Q: The target is a bacterial radical SAM domain-containing protein: MTYPNNILYKVTKPARYTGGEWNSIIKDWDRTAIKIALCYPDLYEIGMSNMALPILYDLLNSQPDVLAERVYAPWTDMEAAMRTAGIPLLSLESKHRLKDFDIIGFSLDYELTYTNVLNILDLAQIPVLSSERNDSHPLVIAGGSCCLNPEPMSDFIDFFVIGDGEEVLLELLDSFRDCKGKKAPKKELLRQVATIPGIYVPSLYRVEYQLMV

The starting binder is a nanobody, numbered sequentially along its chain: EVQLVESGGGLVKPGGSLRLSCAASGFTDNNYLMAWFRQAPGKEREFVSAIRRRGRTRYADSVKGRFTISRDNAKNSLYLQMNSLRAEDTAVYYCAAADRRSYPSPDPDSYKYWGQGTLVTVSS

Predicted structure:
């Protein structure tokens, strides 16, 4: 899938959306078992200055069975053009729809970007509320410094990564590989990842609290 | 230089217990994935269990519920508590380590460092 040229010609700074940077990692979509969209919920040039994102990008793509691709928030002109044309938000490297990924991971560094998270999910044609997503949708997760206070976003994010994101991601991948090999439902994956120190699963806390009463 | 040294092997009756230890040295930090493998005579090395630095574990189905892997990061030590031992558990047991980014794979080729092994014999 690609963005049409007639859209790219109408927007400012179309290079935000084309990809093809010298240091991009391109993997075979059909030969990778796990597909992760790394979303920085701000403009391309803002996200490209982030120092943690390249570390996660390299870590995830260093896994032979993982493909990780980047996603940034479009500027308002591109957003409007996409909505008018009915074109969903695409990943930067291979131009796949975000709903074709297994995991959508947001880096939450600033509370001012929270509305961009919701807008990205809407542009990706993924249900914004966690309670409305099912086994056919990606898991929507978040990490970064704002996840120390996860409750403002808890209705939208399936689970949060708090603290050392690299170690937590490695353990998350262990659980994901196990569940995928068994074709386990997402509910089982959520129960497994909840045992990982540094993961907070809002839906399981609500259920466990009710059962304790 | 990274070194792994196993100990605690021996002869035990069926149904008995043993605890294996592995002393690790030469690591620049304790951020390694650690594992136990075993090799019975005439067979390939077989995955037993693995543990990440933060304690997340994986077990082969044949040992799940009977064996417990643990580690002490302060001492750079790996342990395997083996209970309800069977004749088919007879093997040389190896301590192994891989980079922290590695998946705890049952494939021995995924592990960079190996100990010399300790023999466990389960026999009447």
């Amino acid at each position: 899938m690609t963005y049409p040229n007639n859209i790219l010609y109408k927007v400012t700074k179309p290079a935000r959306y084309t990809g093809g940077e010298w240091n991009s990692i391109i993997k075979d979509w059909d030969r990778t078992a796990i597909k992760i969209a790394l979303c920085y919920p701000d403009l391309y040039e803002i996200g490209m200055s982030n120092m943690a994102l390249p570390i996660l990008y390299d870590l995830l793509n260093s896994q032979p069975d993982v493909l990780a691709e980047r996603v940034y928030a479009p500027w308002t002109d591109m957003e409007a053009a996409m909505r008018t044309a009915g074109i969903p938000l695409l990943s930067l490297e291979s131009k796949h729809r975000l709903k074709d990924f297994d995991i959508i991971g947001f880096s939450l560094d600033y509370e001012l970007t929270y509305t961009n998270v919701l807008n990205i999910l809407d542009l990706a044609q993924i249900p914004v509320l966690s309670s409305e997503r099912n086994d056919s949708h990606p898991l929507v997760i978040a990490g970064g410094s704002c996840c120390l206070n996860p409750e403002p976003m808890s209705d939208f994010i399936d689970f949060f990564v708090i603290g050392d994101g690299e170690e937590v991601l490695l353990e998350l991948l262990d659980s994901f590989r196990d569940c995928k090999g068994k074709k386990a439902p997402k509910k089982e994956l959520l129960r497994q990842v909840a045992t990982i120190p540094g993961i907070y699963v809002p839906s399981l806390y609500r259920v466990e609290y009710q059962l304790m009463v | 230089e990274v070194q792994l040294v196993e100990s605690g092997g021996g002869l035990v009756k069926p149904g008995g217990s043993l605890r294996l230890s592995c002393a690790a040295s030469g690591f620049t930090d304790n951020n390694y994935l650690m594992a136990w493998f075993r090799q019975a005579p005439g067979k390939e090395r077989e995955f037993v269990s693995a543990i990440r630095r933060r304690g997340r574990t994986r077990y082969a189905d044949s040992v799940k519920g009977r064996f417990t892997i643990s580690r002490d990061n302060a001492k750079n030590s790996l342990y395997l508590q083996m209970n309800s031992l069977r004749a088919e558990d007879t093997a040389v047991y190896y301590c192994a380590a891989a980079d922290r980014r590695s998946y705890p794979s049952p494939d021995p080729d995924s592990y960079k460092y190996w100990g010399q092994g300790t023999l466990v014999t389960v026999s009447s």

A: Every structure and outcome here reflects a computed prediction of the interface, not a laboratory measurement.

Q: Consider R52->K and R53->K in the binder's CDR2. Do they raise, lower, or preserve binding?

A: They lower predicted binding sharply. In the starting design, R52 forms a salt bridge with target D174 and rests against L170, while R53 only grazes target D164 and E167. The variant has no reliable pose. Lysine keeps the positive charge, so arginine's reach or its broad hydrogen-bonding tip may matter at one or both positions.

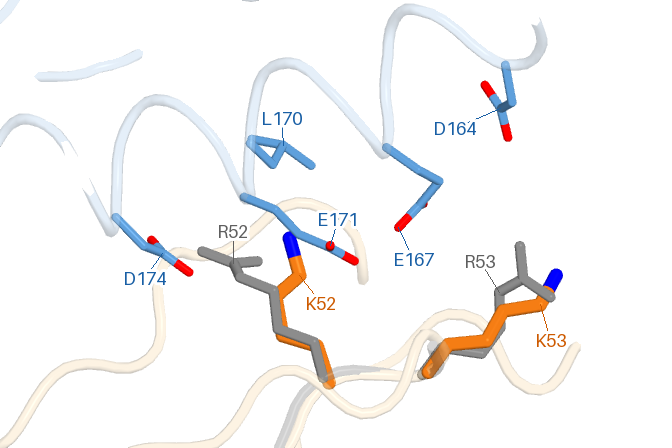
R52->K and R53->K are overlaid on the earlier pose, with old side chains gray, new ones orange, and target D164, E167, L170, E171 and D174 blue. Here and below, any dashes link polar atoms that lie close in one sampled model; some don't hold up in repeat predictions, and the text doesn't count them.

Q: Do R54->N and R56->H in CDR2, with R101->I and Y103->W in CDR3, weaken or strengthen the binder's grip?

A: They greatly weaken the predicted grip. In the parent sequence, R54 pairs with target E171, R56 hydrogen-bonds to target S175 and T195, R101 pairs with target D58, and Y103 lies against target R177. The variant cannot be placed with confidence. Removing three arginines from an acidic interface is a plausible cause.

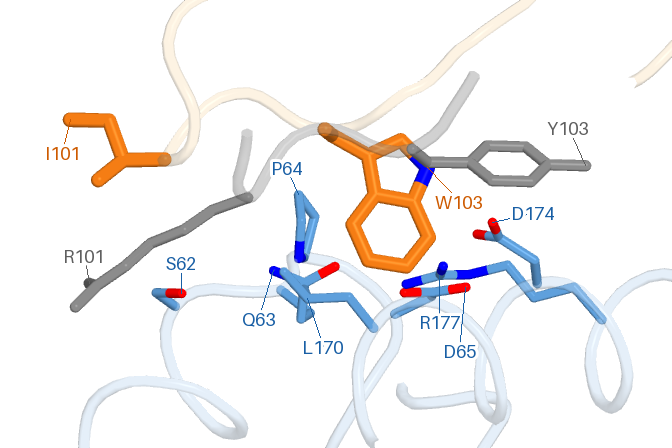
Y103->W and R101->I are overlaid on the parent pose near target Q63, P64, D174 and R177.

Q: After R100->S and Y103->F in CDR3, how well does this binder bind?

A: Probably about as well as before, by prediction, so the parent sequence stays. S100 gives up salt bridges to target E166 and E167 and only brushes L170, while F103 still rests on target R177. Binder R53 gains a salt bridge to target E167, which may compensate.

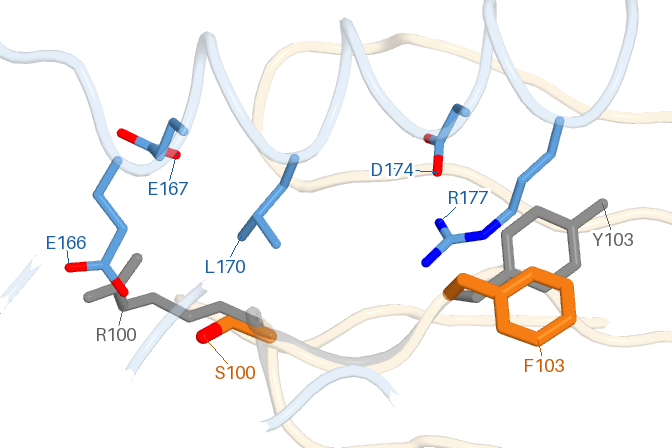
Y103->F and R100->S appear with target E166, E167, L170 and R177.

Q: Would S102->A with Y103->P in CDR3 be considered an affinity-maturing change?

A: Yes, predicted affinity improves, and this variant becomes the parent sequence. Position 102 has no stable target contact before or after, while 103 moves from target R177 to P64. Binder R52 adds packing against target D174, though R100 loses its bridge to target E167 and framework K64 approaches the target's like-charged K182. Proline may stiffen the loop in a useful shape, but its effect cannot be separated from alanine's.

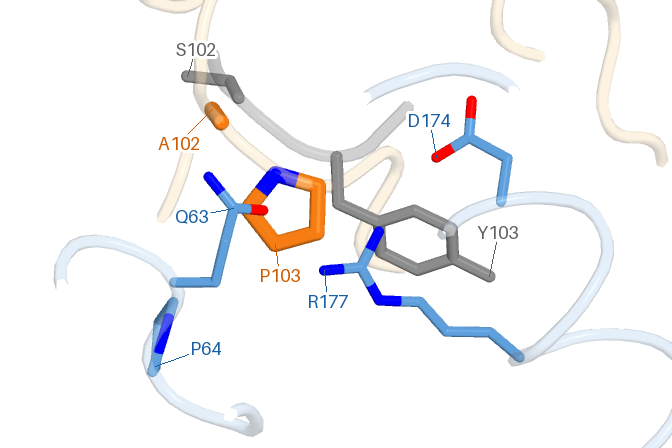
Y103->P and S102->A appear with target Q63, P64, D174 and R177.

Q: Consider R56->Y in CDR2 and R100->Y in CDR3. Do they raise, lower, or preserve binding?

A: They roughly preserve predicted binding and are not carried forward. Y56 keeps the packing against target E171 and I196, still hydrogen-bonds to S175, and also touches D174. Y100 trades the salt bridge with target E166 for a hydrogen bond, and lies against E166 and L170. Tyrosine's ring and hydroxyl seem to make up for the lost charges.

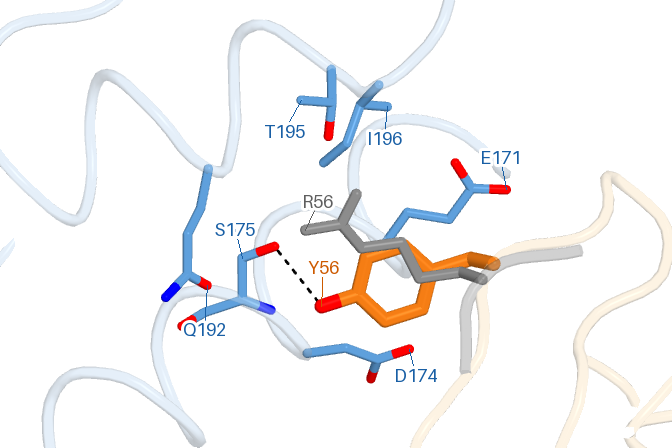
R56->Y appears with target E171, D174, S175 and I196.

Q: Do N31->M in CDR1 and R101->M in CDR3 weaken or strengthen the grip?

A: They weaken the modelled grip severely. N31 only skims target E167, whereas R101 pairs with target D58, leans on L59 and hydrogen-bonds through its backbone to Q63. No dependable pose remains. Methionine is long but uncharged, so the lost charge at 101 is the likelier cause, although N31->M may contribute.

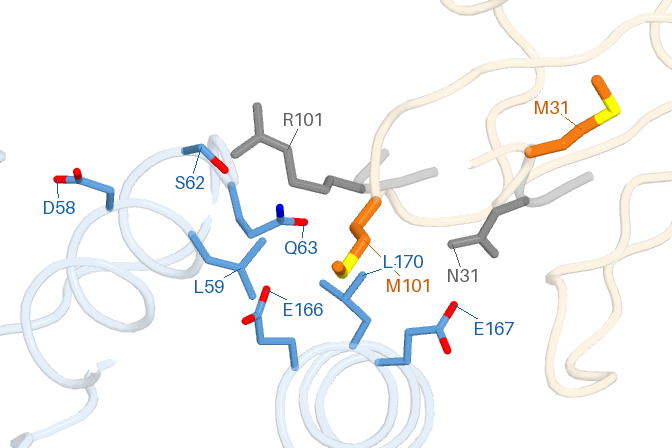
R101->M and N31->M appear with target D58, L59, Q63 and E167.

Q: After R52->Y in CDR2 and R100->F, R101->Y and P104->H in CDR3, how well does the binder bind?

A: Probably far less well, with no trustworthy predicted pose. In the parent sequence, the three arginines pair with target D174, E166 and D58, respectively, and P104 sits against target D174. Aromatic rings offer packing surface but cannot reproduce those salt bridges, which may explain the decline.

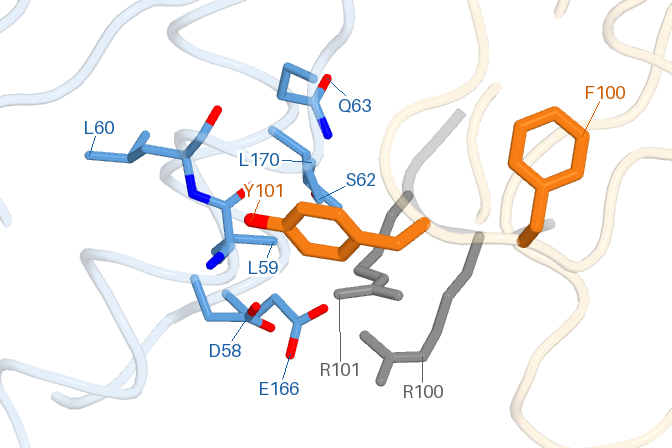
R101->Y and R100->F are overlaid on the parent pose near target D58, L59, Q63 and E166.

Q: Would R54->L in CDR2 with R101->H in CDR3 count as affinity maturation?

A: No, predicted affinity erodes badly, and the pose becomes uncertain. In this parent sequence, R54 bridges target E167 and E171 and hydrogen-bonds to the backbone of P197. Leucine's side chain can do neither. Histidine, shorter than arginine and mostly neutral, is probably also a poor partner for target D58.

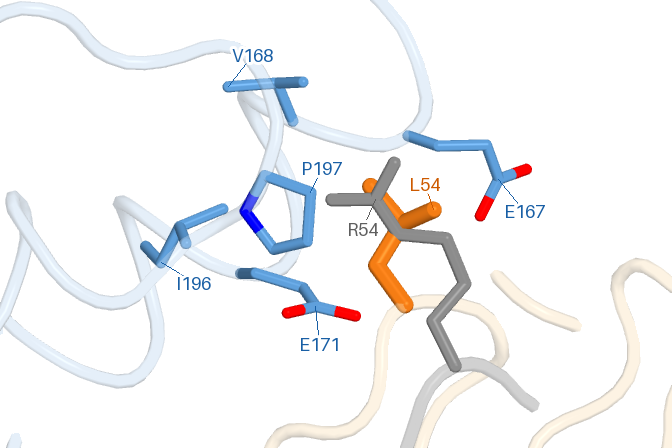
R54->L appears with target E167, V168, E171 and P197.

Q: Consider R54->L and R56->V in CDR2, with R100->N and R101->S in CDR3. Is binding raised, lowered, or preserved?

A: Predicted binding is much lower. These arginines supply salt bridges to target D58, E166, E167 and E171, plus hydrogen bonds to S175 and T195. With four shorter, neutral side chains, no convincing pose emerges, presumably because both loops lose reach and charge together.

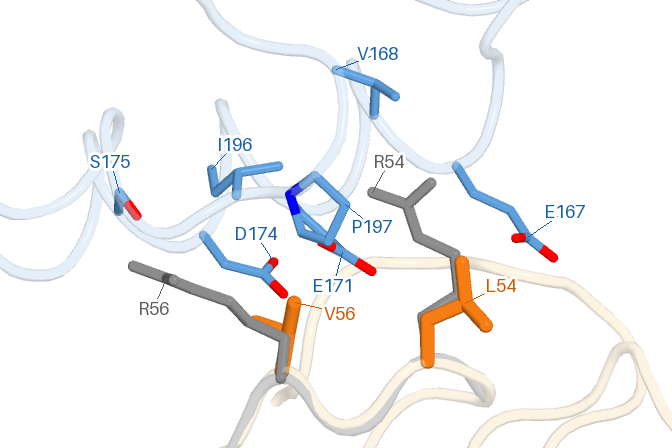
R54->L and R56->V are overlaid on the parent pose near target E167, E171, S175 and I196.

Q: Do R52->N, R53->Q, R54->E and R56->L, all in CDR2, weaken or strengthen the grip?

A: They weaken the expected grip drastically, leaving no reliable placement. The parent loop forms salt bridges with target E167, E171 and D174 through R52 and R54, with R53 and R56 alongside. The variant removes four positive charges and puts a negative one where R54 meets two target glutamates, so repulsion probably compounds the loss.

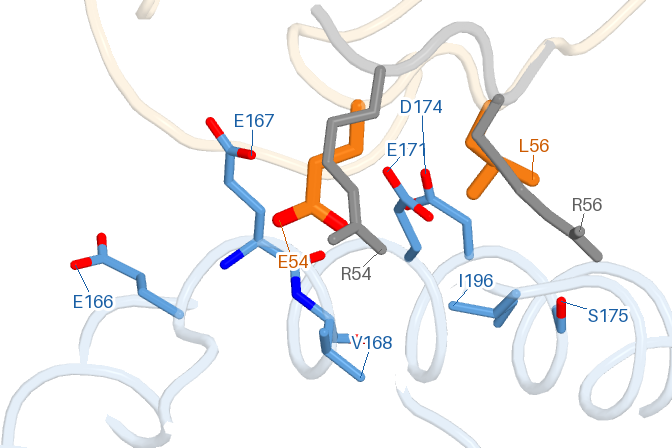
R54->E and R56->L are overlaid on the parent pose near target E167, E171, D174 and I196.

Q: After R52->K and R54->L in CDR2, how well does the binder bind?

A: Much less well, according to the prediction, and its contacts cannot be assigned. Lysine could in principle keep R52's bridge to target D174, but leucine cannot keep R54's bridges to target E167 and E171. CDR3 is unchanged, which suggests that it cannot make up for this CDR2 pair.

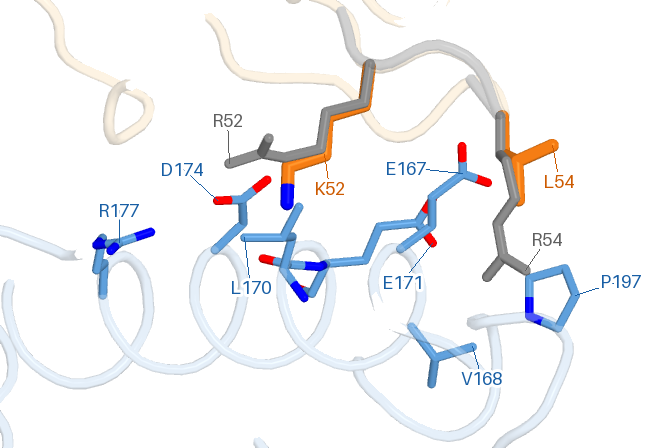
R54->L and R52->K are overlaid on the parent pose near target E167, L170, E171 and D174.

Q: Would R54->W in CDR2, with R100->F, R101->N and P103->L in CDR3, mature affinity?

A: No, computed affinity erodes steeply, and no pose is well supported. The substitutions remove the partners of target D58, E166, E167 and E171, along with the proline resting on target P64. Hydrophobic bulk apparently does not replace this set of charged contacts, though each substitution's share is unknown.

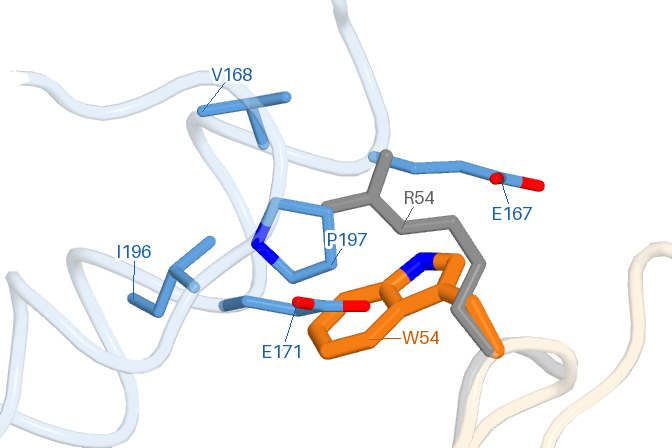
R54->W is overlaid on the parent pose near target E167, E171, I196 and P197.

Q: Consider R56->G in CDR2 and P104->S in CDR3. Do they raise, lower, or preserve binding?

A: They lower predicted binding. G56 scarcely reaches target E171 and loses the contacts with I196, S175 and T195. S104 stays against target D174 and adds a backbone hydrogen bond to it. Elsewhere, binder D61 gains a salt bridge to target K182, while binder R52 loses its packing against target D174. The missing side chain at 56 probably outweighs the gains.

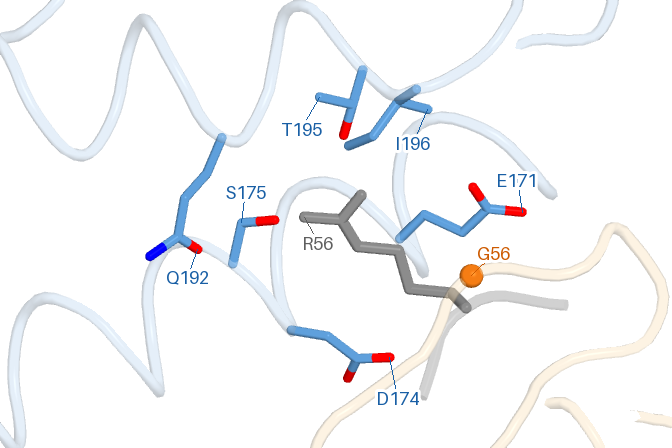
R56->G appears with target E171, S175, T195 and I196.

Q: Does D29->N in CDR1, with R100->A, A102->G and D109->E in CDR3, weaken or strengthen the grip?

A: The combination greatly weakens the predicted grip and leaves the pose unresolved. Of the four original residues, only R100 has a steady contact, its bridge to target E166. Earlier variants tolerate losing that arginine, so contacts alone do not explain this result. Glycine may make the loop too flexible.

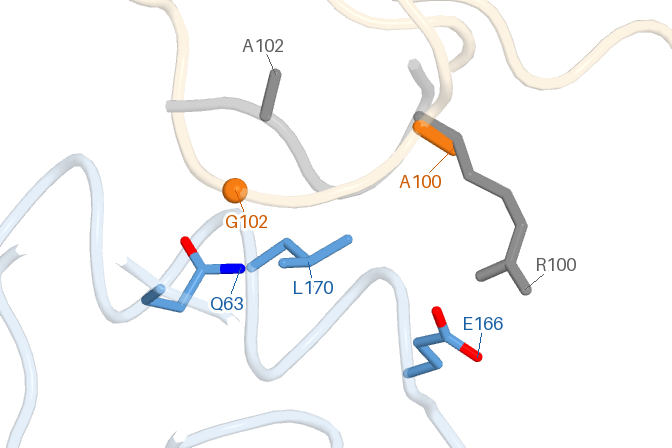
R100->A and A102->G are overlaid on the parent pose near target Q63, E166 and L170.

Q: After D29->F in CDR1, R56->F in CDR2, and P104->L and S110->T in CDR3, how well does the binder bind?

A: Probably better, by prediction, and all four enter the parent sequence. F56 gives up arginine's hydrogen bonds but lies against target E171, D174 and I196. L104 keeps the contact with target D174 and adds a backbone hydrogen bond, while positions 29 and 110 still make no lasting contact.

Binder R53 now presses against target E167, and R100 regains its bridge to that glutamate, although binder R52 and R54 lose some packing. The ring at 56 and the new bond at 104 are plausible contributors, but neither is isolated.

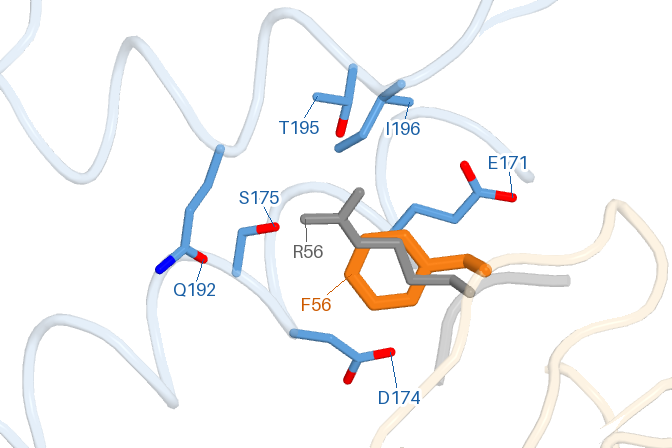
R56->F appears with target E171, D174, S175 and I196.

Q: Would R54->I in CDR2 with R101->K in CDR3 be an affinity-maturing change?

A: No, modelled affinity erodes heavily, with no credible pose. Isoleucine cannot supply R54's salt bridge to target E171 or its hydrogen bond to the P197 backbone. In this parent sequence, R101 pairs with target E166 and touches L59 and Q63. Keeping its charge with lysine does not rescue the variant, though lysine's own effect is unknown.

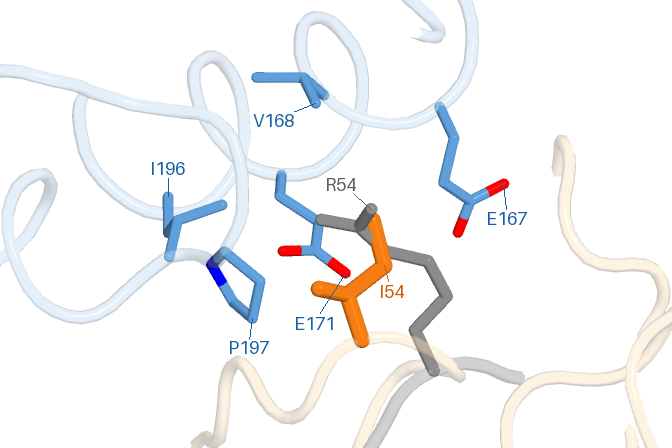
R54->I appears with target E167, V168, E171 and P197.

Q: Consider R53->H in CDR2 and P103->W in CDR3. Do they raise, lower, or preserve binding?

A: They lower predicted binding by a wide margin, and the variant has no secure placement. In the parent sequence, R53 now forms a salt bridge with target E167, and P103 rests on target R177. Histidine probably forfeits the bridge, while tryptophan may crowd or reshape CDR3.

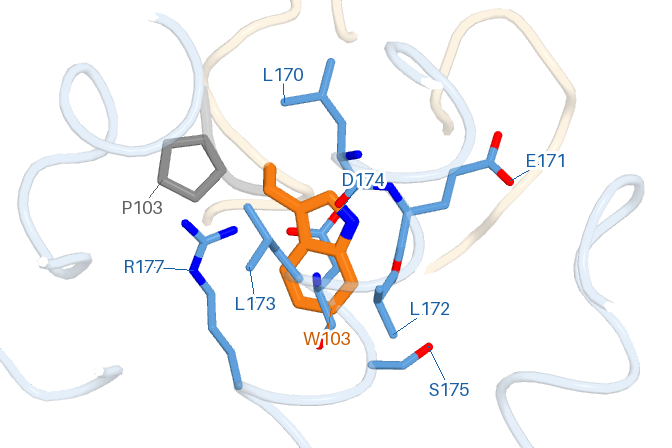
P103->W is overlaid on the parent pose near target L170, L173, D174 and R177.

Q: Do F56->R in CDR2 and L104->Y in CDR3 weaken or strengthen the grip?

A: They weaken the predicted grip. R56 still touches target E171 and I196 and adds hydrogen bonds to T195 and the Q192 backbone, but loses the ring's contact with D174. Y104 keeps leucine's contacts with target D174, while binder R53 loses its bridge to target E167. This fits a preference for phenylalanine at 56, although tyrosine at 104 could also be responsible.

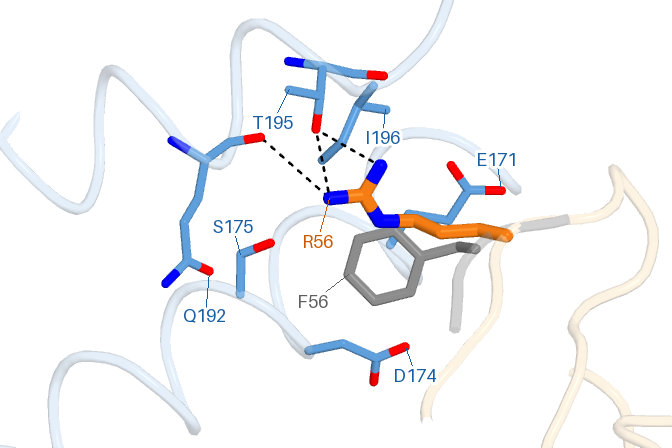
F56->R appears with target E171, D174, Q192, T195 and I196.

Q: Which design is best overall?

A: It is the one carrying D29->F, R56->F, S102->A, Y103->P, P104->L and S110->T. It has a confidently modelled interface and is predicted to bind far better than the starting design.

Its sequence is: EVQLVESGGGLVKPGGSLRLSCAASGFTFNNYLMAWFRQAPGKEREFVSAIRRRGFTRYADSVKGRFTISRDNAKNSLYLQMNSLRAEDTAVYYCAAADRRAPLSPDPDTYKYWGQGTLVTVSS

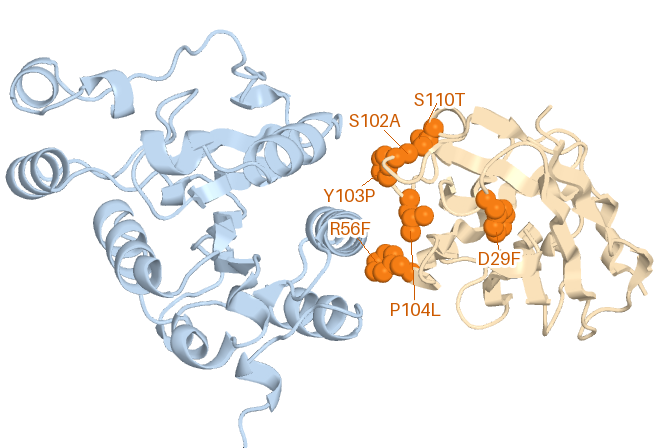
The whole final complex shows the target in pale blue and the binder in pale orange, with side chains that differ from the start as orange spheres.

Q: What does this target want from a binder?

A: The predictions favor arginines facing the target's acidic helical surface. In CDR2, binder R52, R53 and R54 pair with target D174, E167 and E171, respectively, and R54 also hydrogen-bonds to the backbone of target P197. In CDR3, R101 pairs with target E166 and contacts L59 and Q63. Every variant replacing any of these four fares far worse, even with lysine, although none is changed alone. Binder R100 bridges target E166 and E167 but seems more negotiable, since variants with serine or tyrosine there hold level.

Around those charges, the predictions favor a large side chain at binder position 56, with phenylalanine against target E171, D174 and I196 in the best design. They also favor A102, P103 and L104 in CDR3, with the proline against target R177 and the leucine's backbone bonded to target D174. These preferences come from combined substitutions. The predictions argue against stripping positive charge from the core arginines or putting an acid among them and, more tentatively, against glycine at binder positions 56 or 102 and tryptophan at 103.